# Substitutions in a nanobody designed against archaeal Rpo11

The starting design is a 117-residue nanobody modelled against a largely helical face of Rpo11, a subunit of archaeal DNA-directed RNA polymerase.

Target sequence: MKINILERSDKEIYVEMDITDMTLLHPLVEVLIRDKTVDVAEYKIGHPELDKPVLHVKTKSGKPETAIKRASKNIIETFTDLKAGFEKEF

Starting design: EVQLVESGGGLVQPGGSLRLSCAASGGTLSTNIVGWFRQAPGKEREFVAAIIAFLGVSAYADSVKGRFTISADNSKNTAYLQMNSLKPEDTAVYYCAKDGLGGAADWGQGTLVTVSS

The two are predicted to dock like this:
């Protein structure tokens, strides 16, 4: 896993992510925005070929790292409900 | 276009260990949710474990917590399920799955694990 904390304070964090597939960034931000402890949640990509995505989270209460962890668990929860229709004999 | 291939299943005695592998081609595992499900004869498929590797977050079903460990090796585009202290109740076909959220999940063909004395 390749994350790099660019800036960090008590209520605000900027995290650079060394990733090429951004499939989870939009859902992650969507969960964070709905979190009542979160003031700002966004990501910026910059130049698609040269820049890495940066996640920006600012909280009203609690630490931004805690909000990110909570959001990540919510995303995994949707995965646990995968129930392919494998009602076949074996 | 993504293909998932499970391996490492087999016959093992109760209390033994196995490590399952899920190798991916045609896509990456590290930026997605990757996990394992299992289906025993006559039962519904159930969740076993999942990981979001780039966030360092994993989750486990209560029935395997403390005994199974999910991990990923990004350089090999492979997820692993280390299964320790195996019980007859763990007997099932184990499936690897990859989900990009909002898209269709990709599934492997399954690998059989039999835990029997």
């Amino acid at each position: 896993m390749k994350i790099n904390i660019l800036e960090r304070s008590d209520k605000e964090i900027y995290v650079e992510m060394d990733i090429t597939d951004m499939t989870l960034l939009h859902p992650l931000v969507e969960v964070l925005i709905r979190d009542k402890t979160v003031d700002v949640a966004e990501y910026k990509i910059g130049h698609p070929e040269l820049d890495k995505p940066v996640l920006h989270v600012k909280t009203k209460s609690g630490k931004p790292e805690t909000a990110i962890k909570r959001a990540s668990k919510n995303i995994i929860e949707t995965f646990t409900d995968l129930k392919a229709g494998f009602e076949k004999e074996f | 276009e993504v293909q998932l291939v499970e391996s490492g299943g087999g016959l093992v005695q109760p209390g033994g260990s196995l490590r399952l592998s899920c190798a991916a081609s045609g896509g990456t595992l590290s930026t997605n949710i990757v996990g394992w499900f299992r289906q025993a004869p006559g039962k519904e498929r159930e969740f076993v474990a999942a990981i979001i590797a780039f966030l360092g977050v994993s989750a486990y079903a209560d029935s395997v917590k403390g005994r199974f460990t999910i991990s990923a090796d990004n350089s090999k585009n492979t997820a692993y399920l280390q299964m320790n202290s195996l019980k007859p109740e763990d007997t099932a076909v184990y499936y690897c799955a990859k989900d990009g959220l909002g898209g269709a999940a990709d599934w492997g063909q399954g690998t059989l694990v039999t835990v029997s004395s």

All structures and effects on binding are computed predictions, not measurements. Numbering is sequential along each chain, not by an antibody scheme, and residues belong to the binder unless marked as the target's.

In CDR1, Thr31 and Asn32 hydrogen-bond to target Asp21, while Ile33 rests on target Ile75 and Phe79. In CDR2, Ile52 meets target Leu24, Ile75 and Ile76, and Phe54 lies against target Met1, Met17, Ile19 and Leu24. CDR3 and framework residues extend this nonpolar surface. Each candidate is built from and compared with the reference, the best design so far.

## Ile33 to Met, Leu101 to Asp

Once isoleucine 33 to methionine and leucine 101 to aspartate are made, the binder is predicted to grip more loosely than the reference. Ile33 and Leu101 share target Ile75, and the candidate cannot be placed reliably. Burying a carboxylate is a plausible cost, though methionine may contribute.

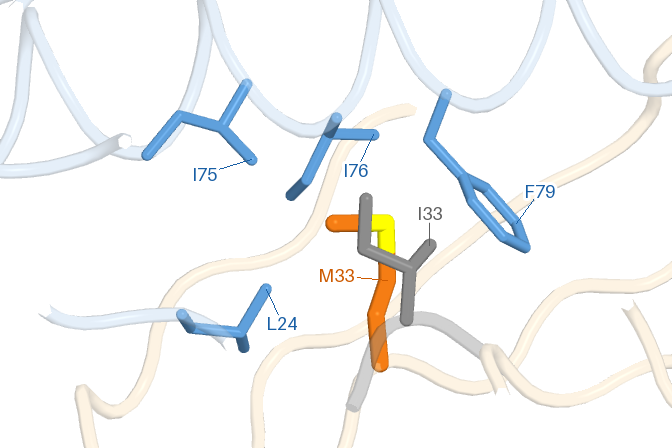
Isoleucine 33 to methionine, with the old side chain gray, the new one orange, and target Leu24, Ile75, Ile76 and Phe79 blue. Here and below, any dashes link polar atoms that lie close in one sampled model; some don't hold up in repeat predictions, and the text doesn't count them.

## Thr31 to Ser

Consider threonine 31 to serine: predicted affinity rises, and this candidate becomes the reference. Serine keeps both the contact with target Ile19 and the hydrogen bond to target Asp21. Threonine's methyl group appears dispensable, but the unchanged contacts do not explain the gain.

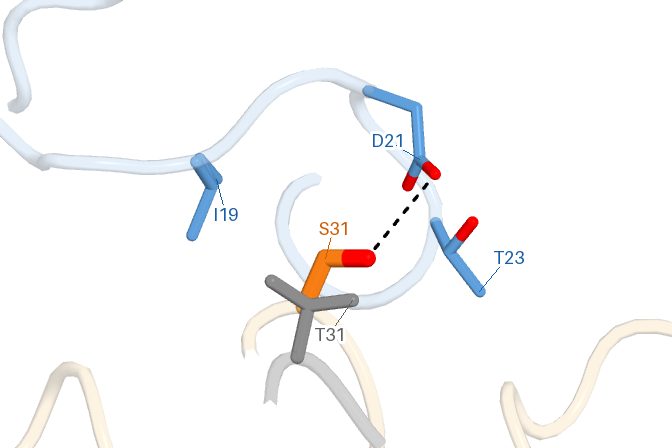
Threonine 31 to serine beside target Ile19, Asp21 and Thr23.

## Thr28 to Gln, Ile52 to Lys, Gly100 to Ser

For the variant with threonine 28 to glutamine, isoleucine 52 to lysine and glycine 100 to serine, computed binding strength shrinks sharply. No dependable pose emerges. Thr28 and Gly100 only graze the target, whereas Ile52 sits among target Leu24, Ser72, Ile75 and Ile76, so a buried lysine charge is the likeliest cause.

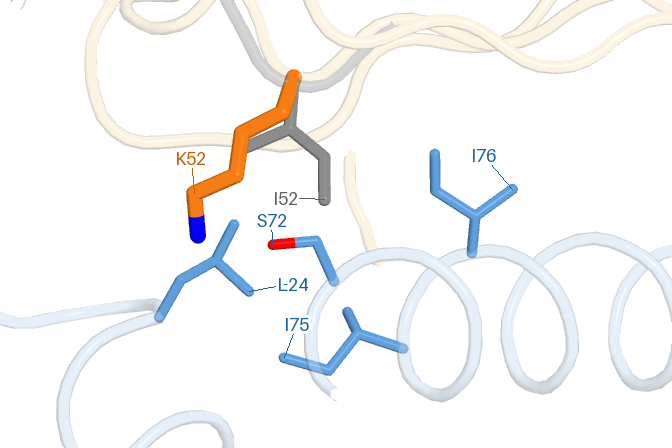
Isoleucine 52 to lysine, overlaid on the reference pose, with target Leu24, Ser72, Ile75 and Ile76.

## Asn32 to Ile

The asparagine 32 to isoleucine mutant is expected to bind less avidly than the reference. Its placement is uncertain, which the light contacts of Asn32 with target Thr23 and Leu24 hardly explain. The amide may help shape CDR1.

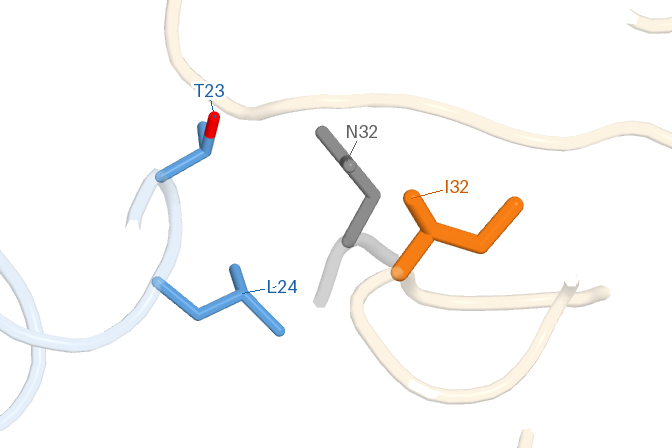
Asparagine 32 to isoleucine near target Thr23 and Leu24.

## Thr28 to Asp, Gly56 to Asp

If threonine 28 to aspartate and glycine 56 to aspartate go ahead, the reference is predicted to be outperformed, so both are kept. Where Thr28 makes little contact, Asp28 forms a salt bridge with target Lys2 and a hydrogen bond to target Thr20. Asp56 merely brushes target Lys69.

Ser30, Ser31 and Asn32 gain hydrogen bonds, although Ser31 loses its bond to target Asp21 and Ile33 loses some packing. The richer polar network may explain the gain, but neither substitution is tested alone.

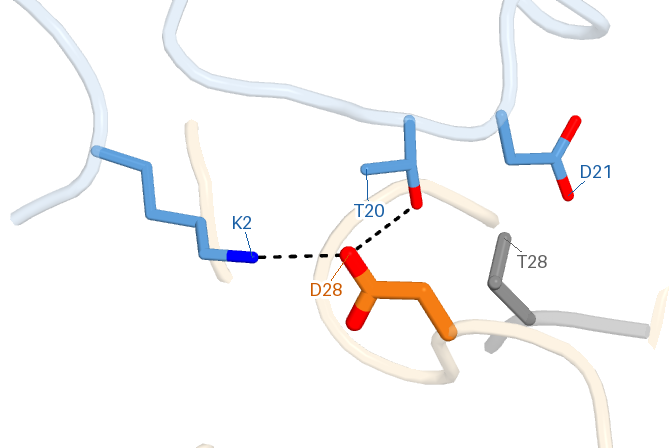
Threonine 28 to aspartate with target Lys2, Thr20 and Asp21.

## Ile52 to Leu, Asp99 to Ile

Once isoleucine 52 to leucine and aspartate 99 to isoleucine are made, the modelled grip tightens, giving a new reference. Leu52 keeps target Ser72, Ile75 and Ile76 but leaves target Leu24, which Ile33 picks up. Ile99 settles against target Phe79, a ring that aspartate only skims and that presumably prefers a nonpolar neighbour.

The pose also shifts: Ser30 and Ser31 gain hydrogen bonds to the target backbone, while the Asp28 salt bridge is lost. The benefit may therefore be distributed.

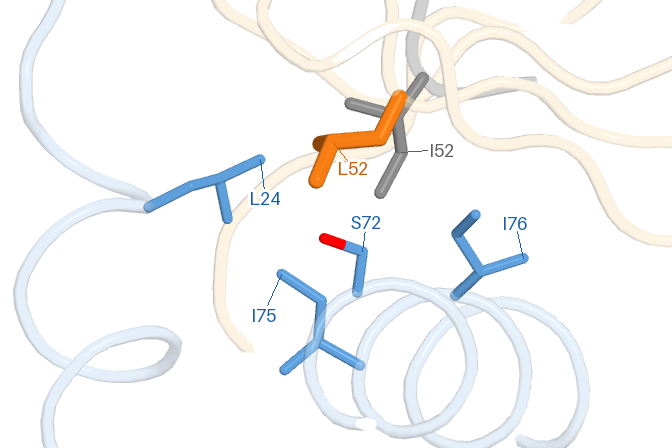
Isoleucine 52 to leucine among target Leu24, Ser72, Ile75 and Ile76.

## Ser30 to Gly, Asp56 to Trp, Gly100 to Ser

Consider serine 30 to glycine, aspartate 56 to tryptophan and glycine 100 to serine: predicted affinity is lowered. Gly30 loses the hydrogen bond to the backbone of target Asp18, Trp56 keeps target Met1 but not Ile3, and Ser100 stays marginal. The added bulk seems not to repay the lost contacts.

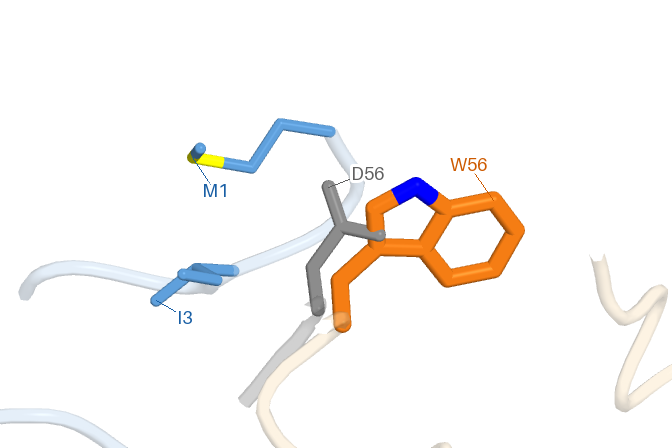
Aspartate 56 to tryptophan beside target Met1 and Ile3.

## Ala53 to Ser

The alanine 53 to serine mutant is expected to bind about as well as the reference, which stays in place. Either residue only grazes target Met1, so the hydroxyl apparently has little to engage.

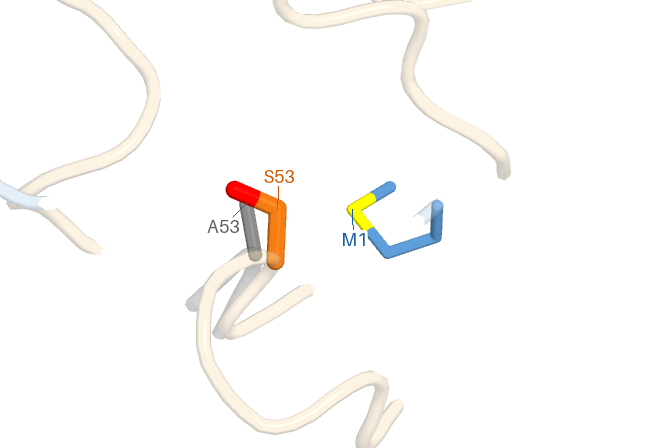
Alanine 53 to serine near target Met1.

## Ile33 to Phe, Phe54 to Leu

If isoleucine 33 to phenylalanine and phenylalanine 54 to leucine go ahead, the reference remains by far the better predicted binder. Ile33 fits against target Leu24, Ile76 and Phe79, and Phe54 against target Met17, Ile19, Leu24 and Leu25. The candidate lacks a reliable pose, perhaps because a ring crowds position 33, although the changed shape at 54 may also matter.

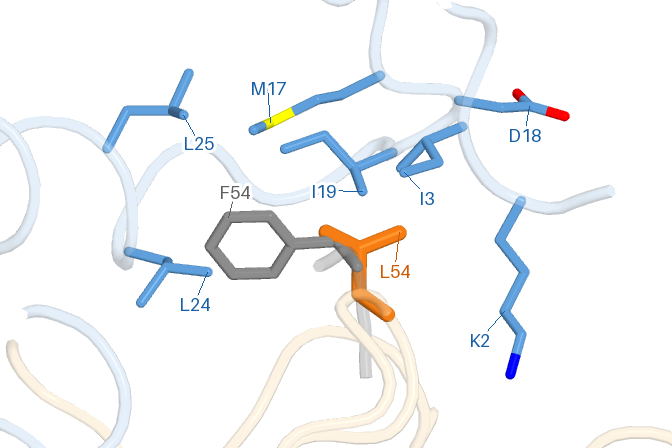
Phenylalanine 54 to leucine with target Met17, Ile19, Leu24 and Leu25.

## Leu55 to Phe, Gly102 to Ala

For the variant with leucine 55 to phenylalanine and glycine 102 to alanine, computed binding strength shrinks. Phe55 keeps target Met17, Leu28 and Ile68 and trades target Leu55 for Ile3, while Ala102 loses glycine's faint contacts. Asp28, Ser30 and Ser31 each lose a hydrogen bond, which may outweigh new packing in CDR2.

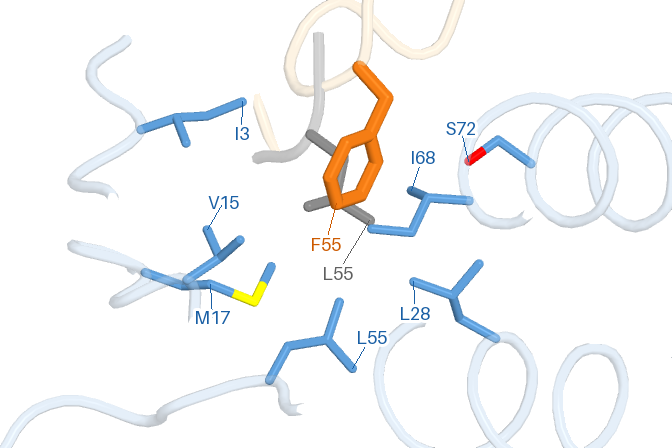
Leucine 55 to phenylalanine among target Ile3, Met17, Leu28, Leu55 and Ile68.

## Ser31 to Ile, Ile99 to Thr

The mutant with serine 31 to isoleucine and isoleucine 99 to threonine is expected to bind far less avidly. It cannot be positioned with confidence. Isoleucine lacks the hydroxyl of Ser31, which bonds to the backbone of target Thr20 and Asp21, and threonine offers target Phe79 less nonpolar surface. Either could be responsible.

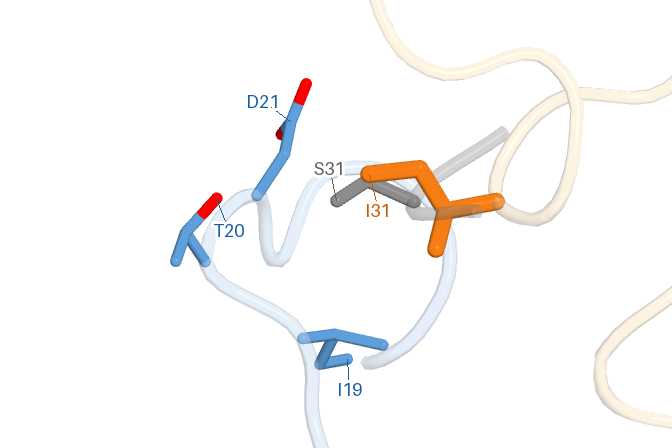
Serine 31 to isoleucine beside target Ile19, Thr20 and Asp21.

## Ser31 to Tyr, Asp56 to Ser

If serine 31 to tyrosine and aspartate 56 to serine go ahead, the reference is predicted to be much the better binder. No settled pose results. Tyrosine is probably too long to replace serine against the backbone of target Thr20 and Asp21, and shortening Asp56 may weaken contact with target Met1 and Ile3.

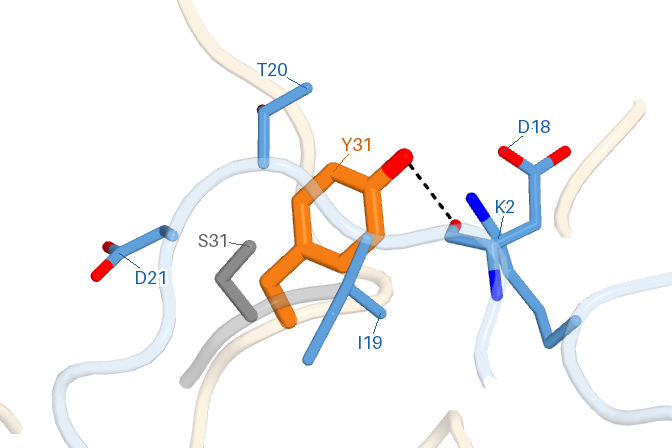
Serine 31 to tyrosine with target Lys2 and Asp18 through Asp21.

## Ser31 to His, Leu52 to Ser, Gly103 to Val

Once serine 31 to histidine, leucine 52 to serine and glycine 103 to valine are made, the modelled grip is far looser. The binding mode is unresolved. Histidine may disrupt the hydrogen bonds of Ser31, serine may leave target Ile75 and Ile76 poorly covered, and valine may strain CDR3 near target Phe79.

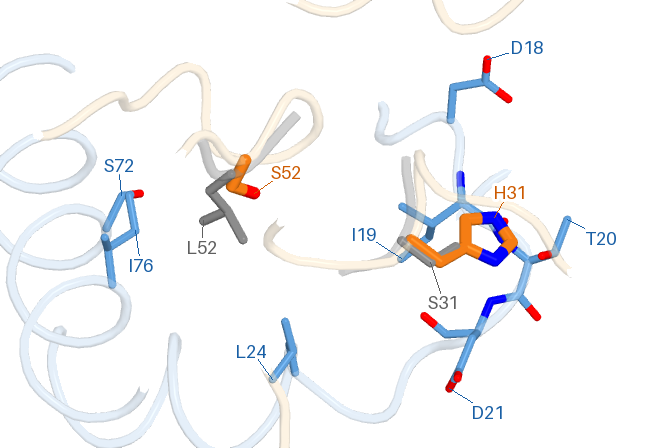
Serine 31 to histidine and leucine 52 to serine, overlaid on the reference pose, near target Thr20, Asp21, Ser72 and Ile76.

## Ala105 to Val

Consider alanine 105 to valine: predicted affinity falls below that of the reference. Alanine rests against target Lys83, whereas valine makes no lasting contact, suggesting that a branched side chain fits this edge poorly.

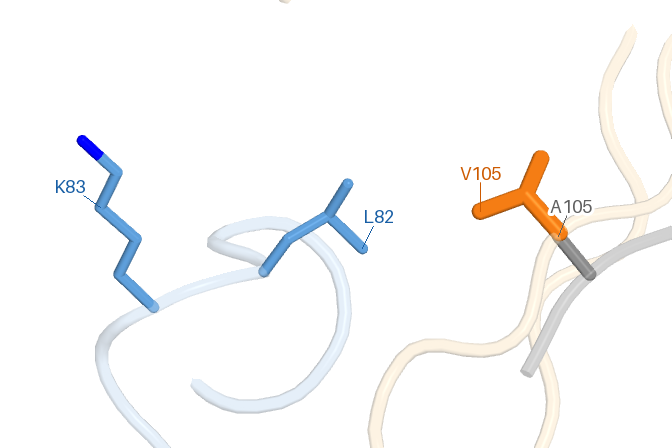
Alanine 105 to valine near target Leu82 and Lys83.

## Val57 to Leu, Gly102 to Glu

For the variant with valine 57 to leucine and glycine 102 to glutamate, computed binding strength drops steeply. Val57 nestles against target Lys69, Ser72 and Lys73, while Gly102 skims target Phe79 and Leu82. With no trustworthy pose, crowding by leucine and a poorly accommodated glutamate both remain possible.

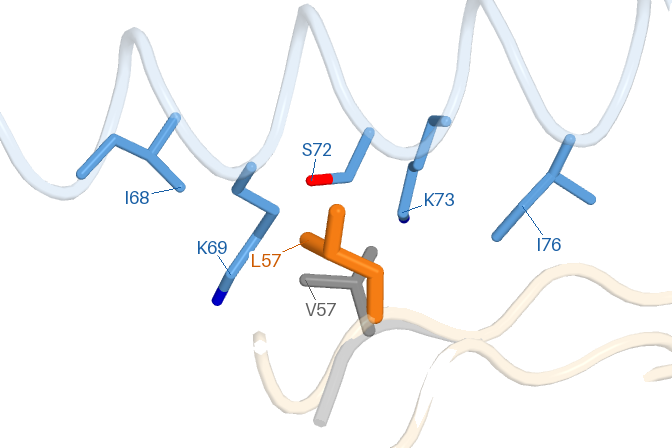
Valine 57 to leucine, overlaid on the reference pose, with target Lys69, Ser72 and Lys73.

## Ile33 to Phe, Ala53 to Gly

The mutant with isoleucine 33 to phenylalanine and alanine 53 to glycine is expected to bind much less avidly. Its placement is uncertain. Ala53 hardly meets the target, and both Phe33 candidates fare badly, which suggests, without proving, that a ring is too large beside target Leu24, Ile76 and Phe79.

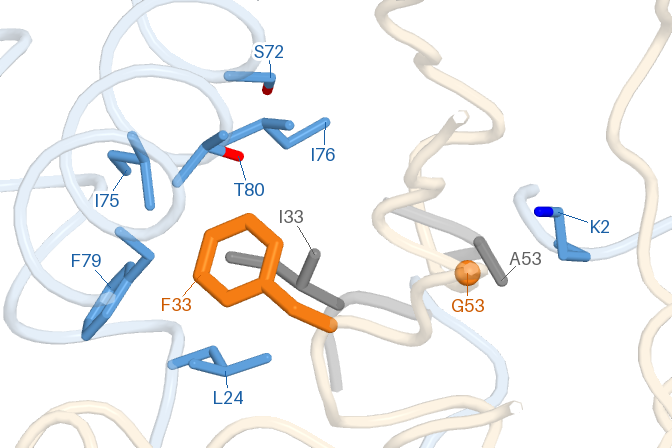
Isoleucine 33 to phenylalanine and alanine 53 to glycine with target Lys2, Leu24, Ile76 and Phe79.

## Phe54 to Val, Gly100 to Tyr, Leu101 to Phe

If phenylalanine 54 to valine, glycine 100 to tyrosine and leucine 101 to phenylalanine go ahead, the reference is predicted to be outperformed, and all three are carried forward. Val54 keeps target Ile19 and reaches target Lys2, giving up target Met17, Leu24 and Leu25. Phe101 adds target Leu24 and Ile75 to leucine's contacts, while Tyr100 remains peripheral. The ring at 101 may compensate for the one removed at 54, though the contributions cannot be separated.

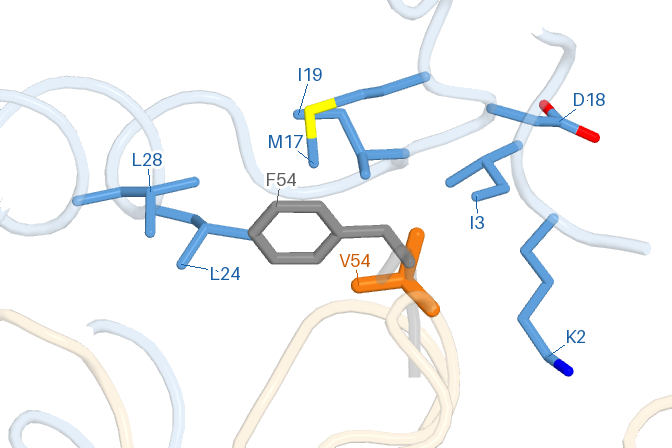
Phenylalanine 54 to valine with target Lys2, Met17, Ile19 and Leu24.

## Leu55 to Phe, Ser58 to Gly, Gly102 to Asp

Once leucine 55 to phenylalanine, serine 58 to glycine and glycine 102 to aspartate are made, the binder is predicted to grip more tightly, and all three are kept. Leu55 reaches only target Met17 here, whereas Phe55 also engages target Ile3, Leu28 and Ile68. Positions 58 and 102 stay marginal, and Ser31 regains its bond to the backbone of target Asp21.

Phe55 also appears in an earlier losing candidate, so its value may depend on the smaller Val54 beside it or on the accompanying substitutions.

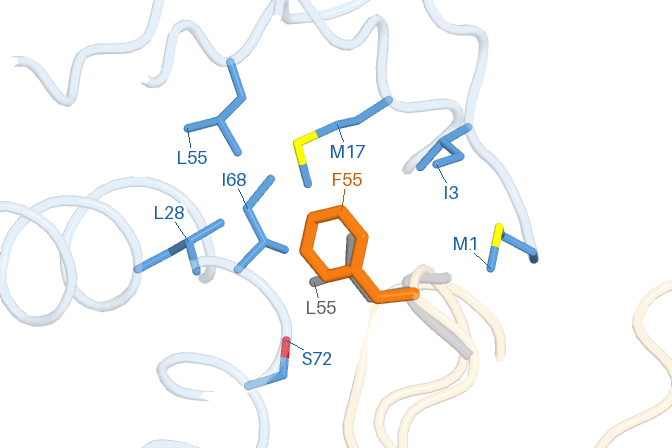
Leucine 55 to phenylalanine with target Ile3, Met17, Leu28 and Ile68.

## The resulting design

This last candidate is the best overall, with a confidently modelled interface and far better predicted binding than the start.

Final design: EVQLVESGGGLVQPGGSLRLSCAASGGDLSSNIVGWFRQAPGKEREFVAAILAVFDVGAYADSVKGRFTISADNSKNTAYLQMNSLKPEDTAVYYCAKIYFDGAADWGQGTLVTVSS

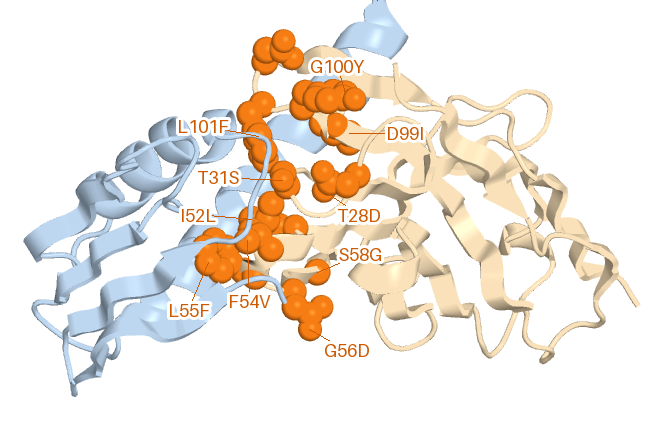
The final complex, with the target pale blue, the binder pale orange and side chains that differ from the start as orange spheres.

The predictions favor a nonpolar core matched in size to the target. Aliphatic Ile33, Leu52 and Ile99, with aromatic Phe101, cover target Leu24, Ile75, Ile76 and Phe79. Phe55, next to a compact Val54, occupies the patch around target Met17 and Leu28.

Along the target loop at Thr20 and Asp21, they favor short hydrogen-bonding side chains: Asp28, Ser31 and Asn32. Framework Glu44 and Arg45 add salt bridges to target Lys88 and Glu87, though neither is varied.

Isoleucine at 32 and valine at 105 are each disfavored. Combined substitutions also argue, less directly, against bulk at 31, a ring at 33, polar or charged residues at 52, a longer side chain at 57 and an acid at 101.